Q: The target is a PD-(D/E)XK endonuclease-like domain-containing protein from a Gammaproteobacteria bacterium, perhaps just one domain of it. Its sequence is: MRSVVIDRCFVDEAGTRWVIDYKTSRHEGGSLESFLEQEMQRYQGQLAGYVALGRALGPQPVRAALYFPLLGAFRELS
The binder is a nanobody, numbered straight along its chain rather than by an antibody scheme. It starts as: QVQLQESGGGLVQPGGSLRLSCAASGTTVSTNAMGWYRQAPGKERELVASIFPGVFIDYAESVEGRFTISRDNVKNTLYLQMNSLKPEDTAMYYCRDLQTFSWGQGTQVTVSS

Computed backbone of the complex, before any changes:
């Protein structure tokens, strides 16, 4: 979808496949923690789908996260 | 409780180098997404560099090729090597844990002839 493009997909030295989605959102009020929680829930299904697909196609463990450079925040999907 | 302490700032001439350190406690630098941000007087805080789990690194366009972020897992310390410094790099530099949102107190870098 429009602002939900997988920006980085790579396999690290330990053999873990990372899927990291960059978000350019700015936060102009309210709790940063509440905003991030809402964003994680909003995108959780999409990123979990990529994790499940990666696991079905290969043996590497897969981890996914959202990264917000303008907010200075990184949230890994559990 | 996460605590981050920056050091290594100072006054340096254009073209010079500095290495910033961020000693961390209450968090593990090797497993958390970590970053350096900076704020010049009258400007908004901006990303300088970040390092993710799995050693993926993101640099601001203005510092790419001149600055290098790294970490020492044994000392639980984040570093920023700053080479070819310019007056535009003058700012307070802050260490940040991108997962706990903790900030350090900052260390001043001043690039002036």
């Amino acid at each position: 979808m429009r602002s939900v493009v997988i920006d980085r997909c790579f396999v690290d030295e330990a053999g873990t496949r990372w899927v990291i989605d960059y978000k350019t959102s700015r936060h102009e009020g309210g709790s940063l923690e509440s905003f991030l929680e809402q964003e994680m829930q909003r995108y959780q299904g999409q990123l979990a789908g990529y994790v499940a697909l990666g696991r079905a196609l290969g043996p590497q463990p897969v981890r996914a996260a959202l990264y917000f450079p303008l907010l200075g925040a990184f949230r890994e999907l559990s | 409780q996460v605590q981050l302490q920056e050091s290594g700032g100072g006054l340096v001439q254009p073209g010079g180098s500095l290495r910033l350190s961020c000693a961390a406690s209450g968090t593990t630098v090797s497993t958390n997404a970590m970053g350096w941000y900076r704020q010049a007087p009258g400007k908004e805080r901006e990303l300088v560099a970040s390092i993710f789990p799995g050693v993926f690194i993101d640099y601001a366009e203005s510092v790419e090729g001149r600055f290098t972020i790294s970490r020492d897992n044994v000392k639980n310390t984040l570093y920023l090597q700053m080479n070819s410094l310019k007056p535009e790099d003058t700012a307070m530099y802050y260490c940040r844990d991108l997962q706990t949102f903790s900030w350090g107190q900052g260390t001043q870098v001043t690039v002036s002839s």
Where do the two meet?

A: On a mostly greasy face of the target. Its strands offer Phe10, Trp18, Ile20, Tyr22, Tyr67 and Phe74, a helix adds Leu32 and Leu36, and Arg8 and Asp12 bring charge. In the starting design, the binder's second binding loop (CDR2) lays Phe52 on Ile20, Tyr22, Tyr67 and Phe74, while Ser50 hydrogen-bonds to Tyr67. In the third loop (CDR3), Leu98 pairs backbone to backbone with Phe74, and Phe101 sits against Leu32, Leu36 and Ala73. All of this, structures and outcomes alike, is computed; no experiment stands behind any statement about binding here.

Q: Start in CDR2. Does glutamic acid in place of Gly54 reduce binding to the target?

A: Yes, it is predicted to reduce it, so the starting design remains the best design so far. Gly54 only grazes Phe10, Asp12 and Trp18. With glutamic acid the model no longer settles on a clear placement, so new contacts can't be read. A likely reason is charge: the edit puts an acid beside the target's acidic Asp12.

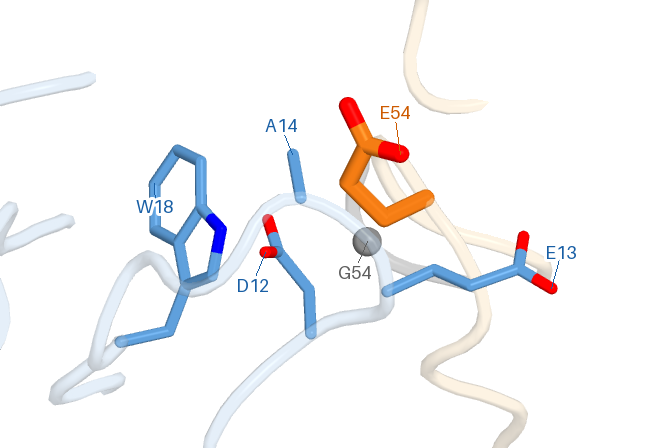
Glutamic acid in place of Gly54 (old side chain gray, new one orange), with target residues Asp12, Glu13, Ala14 and Trp18 in blue. In every panel, a dashed line is a polar contact in that particular model; some don't hold up in repeat predictions, and the text doesn't count them.

Q: Consider tryptophan in place of Gln99, in CDR3. Does it raise, lower, or preserve binding to the target?

A: It lowers it, by a large margin in the predictions, and the edit is dropped. Gln99 rests on the target's Phe74. Tryptophan could in principle stack on that ring, but the modelled complex loses its definite arrangement. Perhaps the much bulkier side chain doesn't fit there.

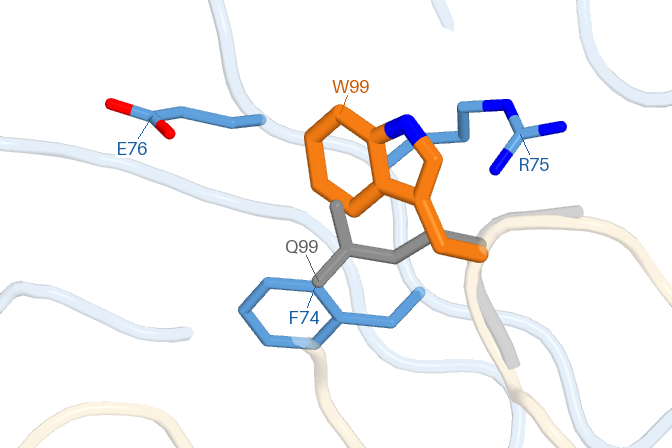
Tryptophan in place of Gln99, near target residues Phe74, Arg75 and Glu76.

Q: I'm worried glutamic acid in place of Leu98, next door in CDR3, might wreck binding. Should I be?

A: Yes, binding is predicted to worsen greatly, and the best design so far stands. Leu98 covers Gly72 and Ala73 and pairs with Phe74 through its backbone. After the edit, the prediction offers no dependable pose. The probable cause is a negative charge set where an uncharged side chain had lain against small, nonpolar residues.

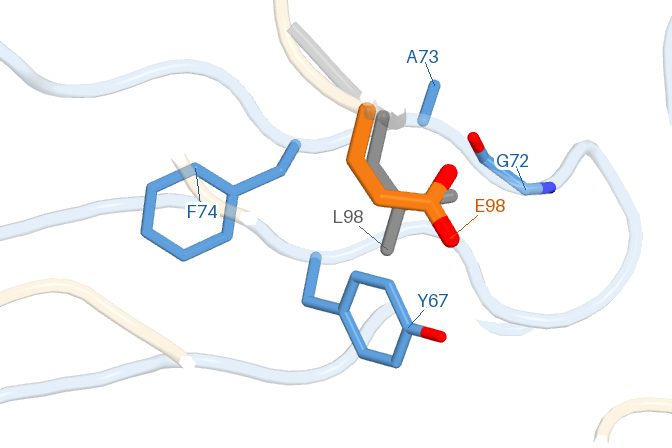
Glutamic acid in place of Leu98, near target residues Tyr67, Gly72, Ala73 and Phe74.

Q: If the variant with threonine in place of Ser50 and proline in place of Leu98 were made, would it lose grip on the target?

A: Yes, its grip would loosen a great deal, according to the model, so neither edit is kept. Ser50, in CDR2, gives up a clear hydrogen bond to Tyr67, and Leu98 its backbone pairing with Phe74, because the complex is no longer placed with confidence. Proline is the likelier culprit, since its ring restricts the backbone, but the two edits came together and this variant can't separate them.

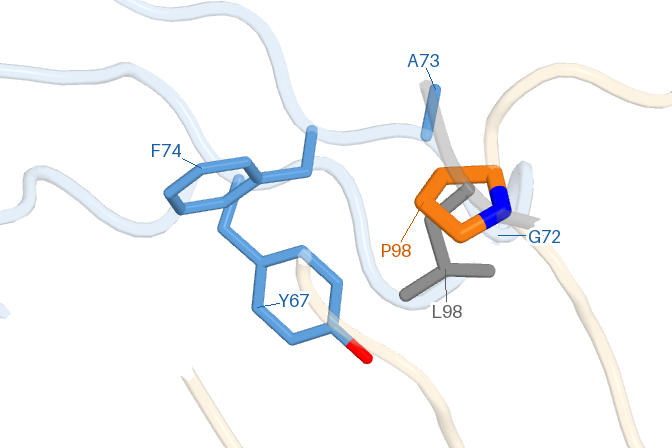
Proline in place of Leu98, near target residues Tyr67, Gly72, Ala73 and Phe74.

Q: Does the variant with methionine in place of Asp58, at the end of CDR2, represent an improvement in binding to the target?

A: No, a regression, and a large one by prediction; Asp58 stays. The aspartic acid lies against Tyr22. With methionine, the model can't say with assurance where the binder sits. Methionine is flexible and uncharged, so the loss may come from removing a compact acid from a spot with Arg8 nearby.

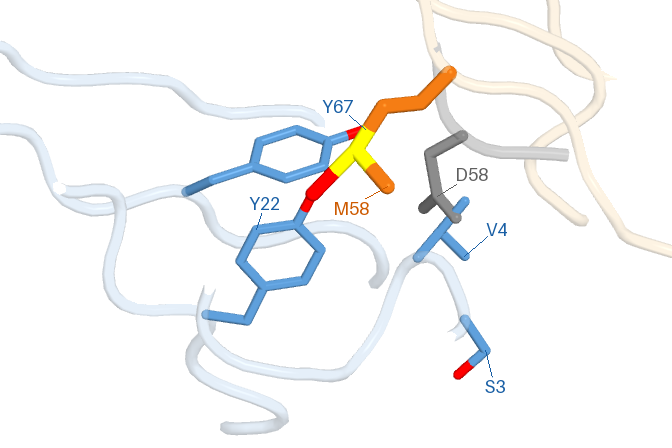
Methionine in place of Asp58, near target residues Ser3, Val4, Tyr22 and Tyr67.

Q: Does serine in place of Phe52, in the middle of CDR2, reduce binding to the target?

A: Yes, it is expected to reduce it, and the best design so far is unchanged. Phe52 spreads over Ile20, Tyr22, Tyr67 and Phe74. Serine is small and polar and can't cover that greasy group, which probably explains why the predicted arrangement turns uncertain.

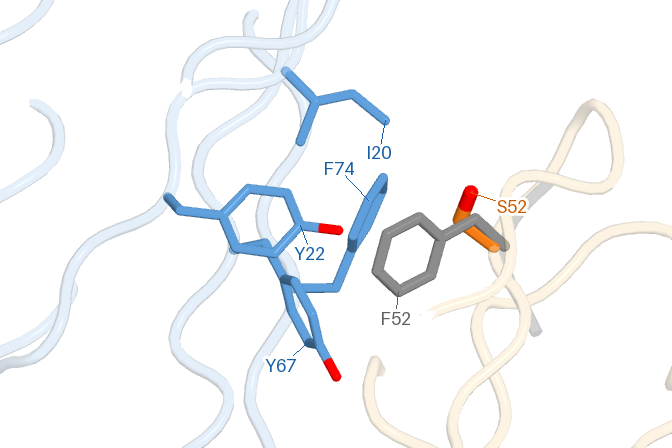
Serine in place of Phe52, near target residues Ile20, Tyr22, Tyr67 and Phe74.

Q: Consider threonine in place of Arg96 together with alanine in place of Gln99, both in CDR3. Do they raise, lower, or preserve binding to the target?

A: They lower it in the predictions, and both are set aside. The side chain of Arg96 hydrogen-bonds to the backbone of Leu71 and Gly72, and Gln99 leans on Phe74. The edited pair yields no trustworthy pose. Both replacements are shorter, so lost reach is a plausible reason, though the blame can't be divided between them.

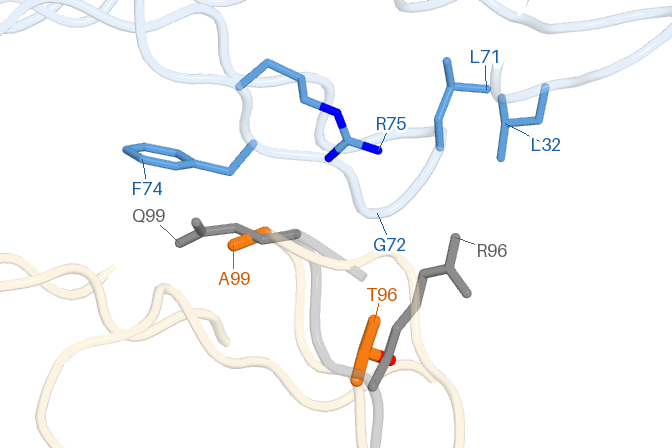
Threonine in place of Arg96 and alanine in place of Gln99, near target residues Leu32, Leu71, Gly72, Phe74 and Arg75.

Q: I'm worried glutamine in place of Leu98 with asparagine in place of Gln99 might wreck binding. Should I be?

A: No, the pair should enhance it, and this variant becomes the best design so far. Gln98 keeps the backbone pairing with Phe74 and the contact with Gly72 and Ala73, and adds a hydrogen bond and packing at Tyr67. Asn99 just grazes Phe74, and Asp58 now hydrogen-bonds to Tyr22. The gain may owe something to glutamine being polar without being charged, but the edits' separate shares are unknown.

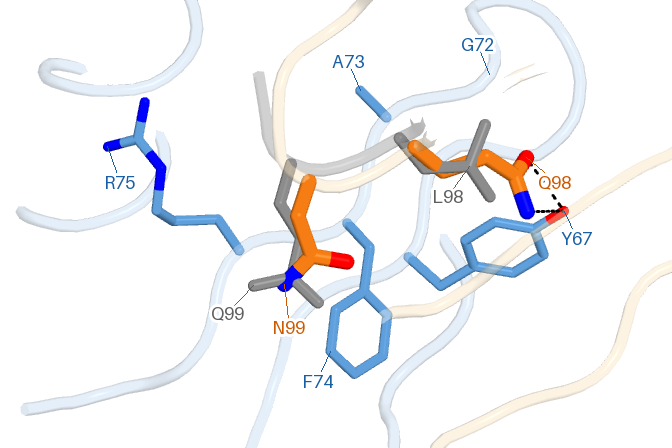
Glutamine in place of Leu98 and asparagine in place of Gln99, near target residues Tyr67, Gly72, Ala73, Phe74 and Arg75.

Q: If the variant with arginine in place of Asp58 were made, would it lose grip on the target?

A: Yes, its grip would loosen, the model suggests, so aspartic acid stays. Asp58 hydrogen-bonds to Tyr22 and lies against it. Arginine shows neither contact and brings its positive charge close to the target's Arg8. Repulsion between the two is the natural reading.

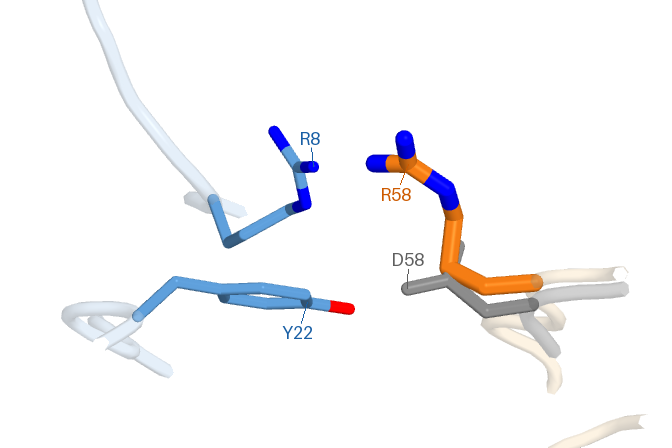
Arginine in place of Asp58, near target residues Arg8 and Tyr22.

Q: Does the variant with leucine in place of Phe101, late in CDR3, represent an improvement in binding to the target?

A: Yes, an improvement by prediction, and it is now the best design so far. Phe101 touches Leu32, Glu33, Leu36 and Ala73; Leu101 keeps all of these but Glu33. The backbone of Asn99 gains a hydrogen bond to Arg75, while Gln98 loses its bond to Tyr67. Perhaps a smaller greasy side chain simply suits this patch better than a ring.

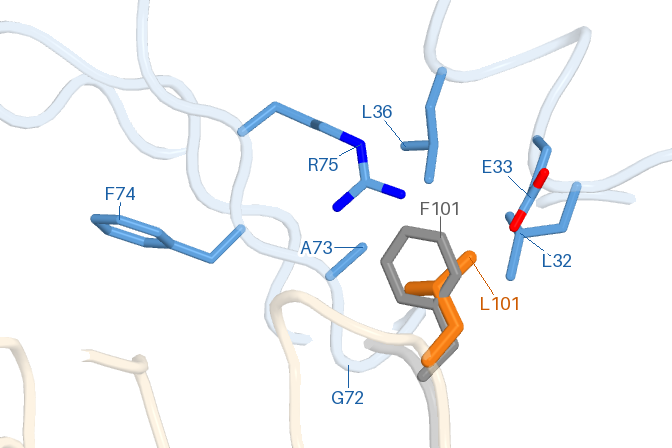
Leucine in place of Phe101, near target residues Leu32, Glu33, Leu36, Gly72, Ala73, Phe74 and Arg75.

Q: Does glutamic acid in place of that Leu101 reduce binding to the target?

A: Yes, and the predicted drop is large, so leucine remains. Glutamic acid does form a salt bridge with Arg75, and Gln98 regains its bond to Tyr67. Against that, the new acid sits close to Glu33 and abandons Leu32 and Leu36. Contacts from Pro53, Asp58 and Asn99 disappear too. A charge in a greasy patch beside another acid seems to cost more than one salt bridge returns.

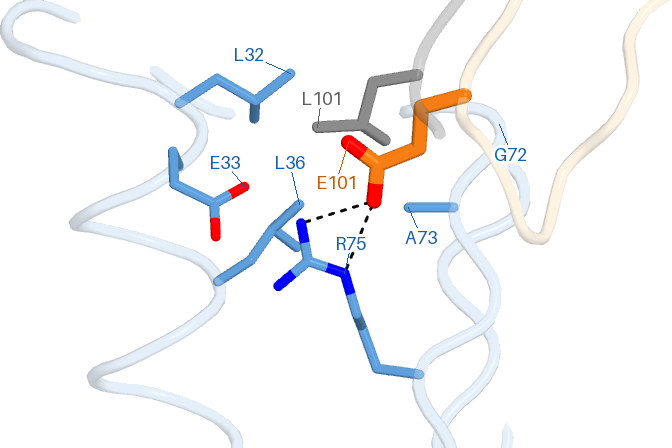
Glutamic acid in place of Leu101, near target residues Leu32, Glu33, Leu36, Gly72, Ala73 and Arg75.

Q: Consider proline in place of Ile57, in CDR2. Does it raise, lower, or preserve binding to the target?

A: It preserves it, as far as the model can tell, and the edit is not carried forward. Neither Ile57 nor proline holds a steady contact with the target, which fits the flat result. Gln98 regains its hydrogen bond to Tyr67, with no visible benefit.

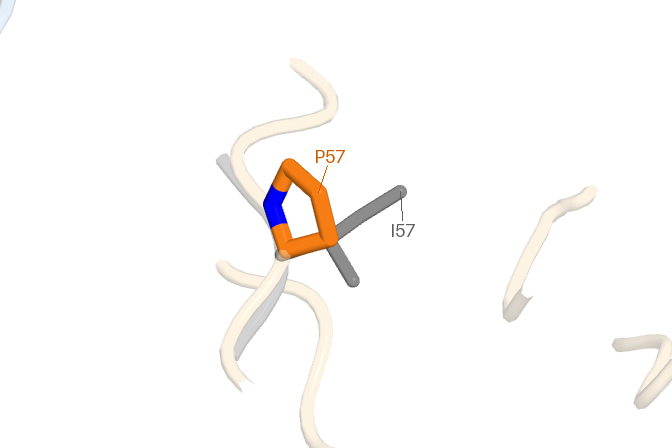
Proline in place of Ile57, with no target residue close enough to be drawn.

Q: I'm worried tyrosine in place of Phe52 might wreck binding. Should I be?

A: Somewhat: binding is predicted to worsen, and phenylalanine stays. The contacts don't explain why. Tyrosine keeps all four of phenylalanine's partners, Ile20, Tyr22, Tyr67 and Phe74, and adds a hydrogen bond to Tyr22. Possibly the extra hydroxyl is poorly accommodated among so many greasy neighbors.

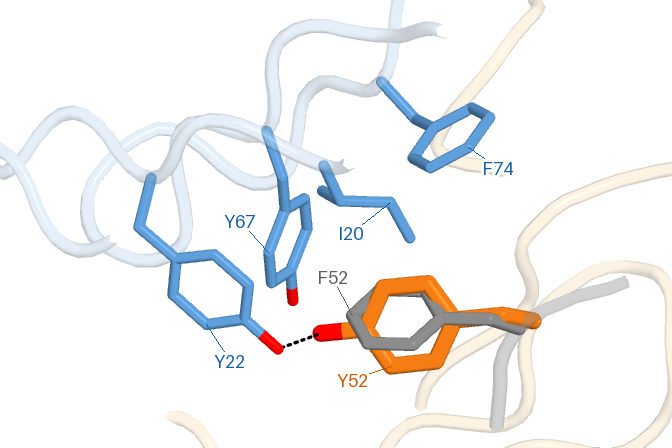
Tyrosine in place of Phe52, near target residues Ile20, Tyr22, Tyr67 and Phe74.

Q: If the variant with tryptophan in place of Phe52 and glutamic acid in place of Asp58 were made, would it lose grip on the target?

A: Yes, its grip would loosen in the model's view, and both edits are left behind. On paper they add contacts: Trp52 reaches Phe10 as well as phenylalanine's old partners, and Glu58 keeps its hold on Tyr22 while forming a salt bridge with Arg8. Yet Ser50 loses its bond to Tyr67 and Pro53 its contact with Phe74. The larger side chains may disturb their neighbors, but which edit does the harm is unresolved.

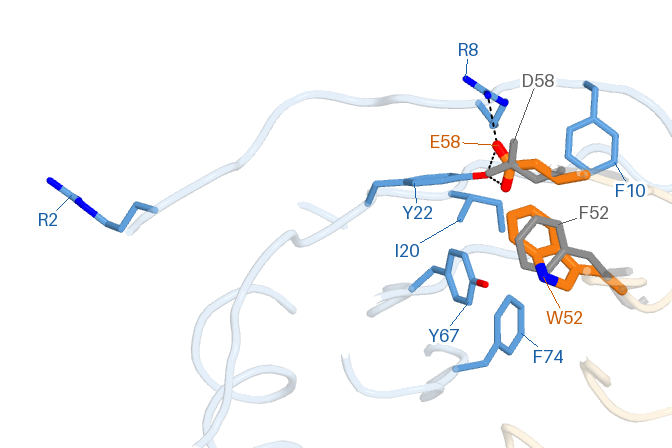
Tryptophan in place of Phe52 and glutamic acid in place of Asp58, near target residues Arg2, Arg8, Phe10, Ile20, Tyr22, Tyr67 and Phe74.

Q: Does the variant with asparagine in place of Gly54 represent an improvement in binding to the target?

A: No; predicted binding is neither better nor worse, so glycine is retained. Gly54 brushes only Asp12, whereas asparagine rests on Phe10, Asp12 and Trp18. Having no charge, it avoids setting acid against acid at Asp12, but the added contact seems to buy nothing.

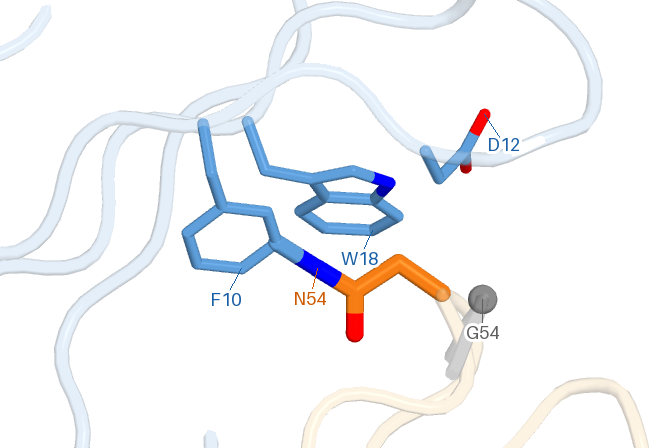
Asparagine in place of Gly54, near target residues Phe10, Asp12 and Trp18.

Q: Does glycine in place of Val55, also in CDR2, reduce binding to the target?

A: No, it is predicted to increase it, and this variant becomes the best design so far. Val55 lies against Glu13, and glycine has no steady contact at all, so the contacts alone don't account for the gain. One possibility is that a greasy side chain beside an acid was worth little to begin with.

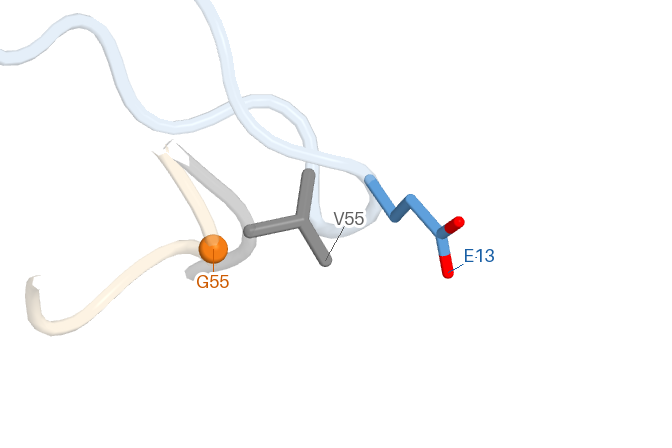
Glycine in place of Val55, near target residue Glu13.

Q: Consider leucine in place of Phe56, one position along. Does it raise, lower, or preserve binding to the target?

A: It preserves it, by prediction, and phenylalanine is kept. Both side chains lie on Arg8 and Phe10. Either one is greasy and sizeable, which is probably enough here.

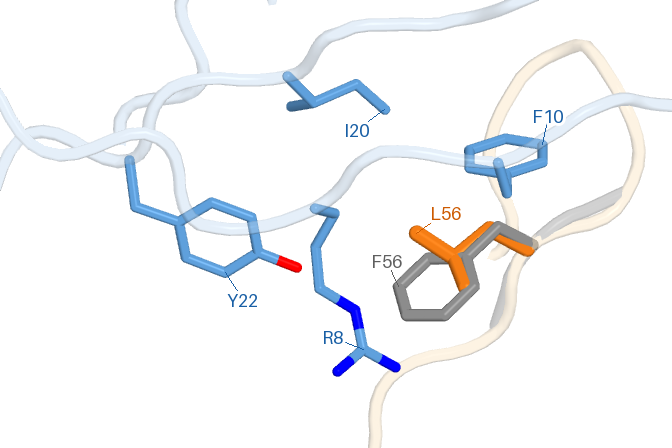
Leucine in place of Phe56, near target residues Arg8, Phe10, Ile20 and Tyr22.

Q: I'm worried isoleucine in place of Thr28, in the first binding loop (CDR1), might wreck binding. Should I be?

A: No, it seems to leave predicted binding alone, and the best design so far doesn't change. Neither residue has a steady contact with the target, so little effect is to be expected.

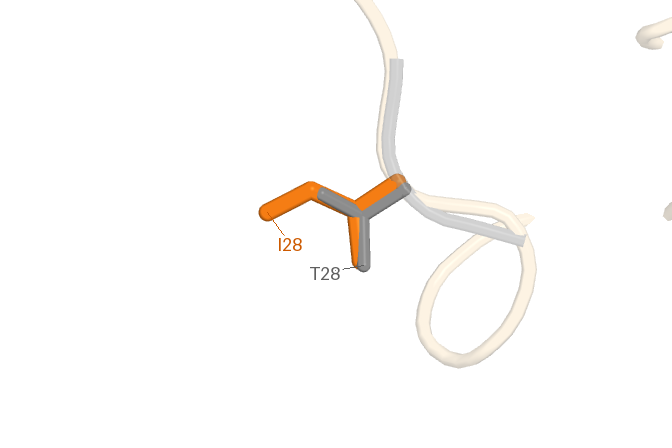
Isoleucine in place of Thr28, with no target residue close enough to be drawn.

Q: If the variant with threonine in place of Ser50 and asparagine in place of Arg96 were made, would it lose grip on the target?

A: No, its grip stays about the same in the predictions, and neither edit is adopted. Thr50 keeps serine's hydrogen bond to Tyr67 and lies against that ring as well. Asn96 still hydrogen-bonds to the backbone of Gly72, though no longer to that of Leu71. Both replacements can still hydrogen-bond, which may be why the pair is tolerated.

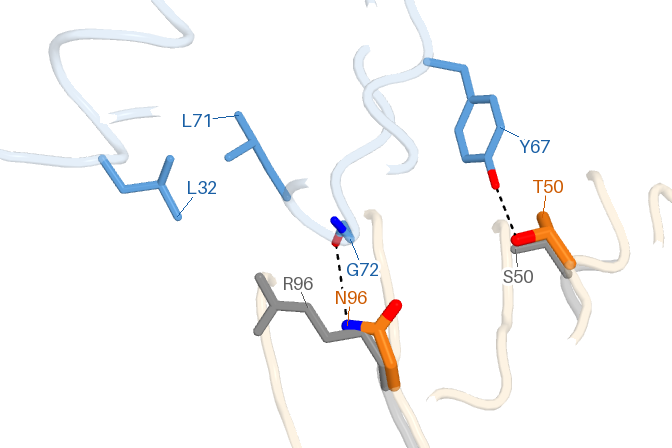
Asparagine in place of Arg96 and threonine in place of Ser50, near target residues Leu32, Tyr67, Leu71 and Gly72.

Q: Which design ends up best overall?

A: The one with glycine in place of Val55. It also carries Gln98, Asn99 and Leu101, and it is predicted to bind far better than the start. Its sequence is: QVQLQESGGGLVQPGGSLRLSCAASGTTVSTNAMGWYRQAPGKERELVASIFPGGFIDYAESVEGRFTISRDNVKNTLYLQMNSLKPEDTAMYYCRDQNTLSWGQGTQVTVSS

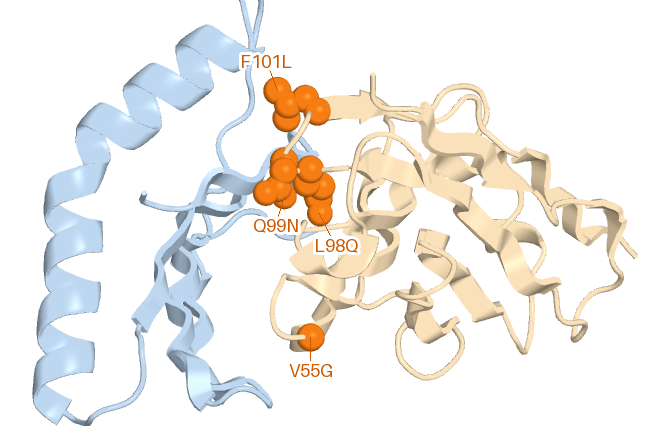
The whole final complex, target in pale blue and binder in pale orange, with the side chains that differ from the start as orange spheres.

Q: So what does this target want from a binder?

A: The predictions favor a greasy, aromatic center in CDR2. Phe52 covers Ile20, Tyr22 and Tyr67, and serine and tyrosine there both fare worse, as does tryptophan, though it was tried only alongside another edit. Position 56 needs greasy bulk over Arg8 and Phe10, and phenylalanine or leucine will do.

Position 58 favors aspartic acid, which holds Tyr22 near Arg8; avoid methionine and arginine, while glutamic acid remains unsettled. Position 50 wants a small side chain able to hydrogen-bond to Tyr67. At 54, keep negative charge away from Asp12. At 55, glycine beats valine, for reasons the contacts don't show.

In CDR3, position 98 should pair with the backbone of Phe74 and carry an uncharged side chain: glutamine looks good in company with Asn99, glutamic acid looks bad, and proline is suspect. Position 99 disfavors tryptophan. Position 96 should reach the backbone around Gly72, as arginine and asparagine do. Position 101 wants leucine against Leu32, Leu36 and Ala73, and no acid near Glu33.

The broader lesson is that added contacts don't guarantee a better prediction. Size and charge that suit the neighbors appear to matter more.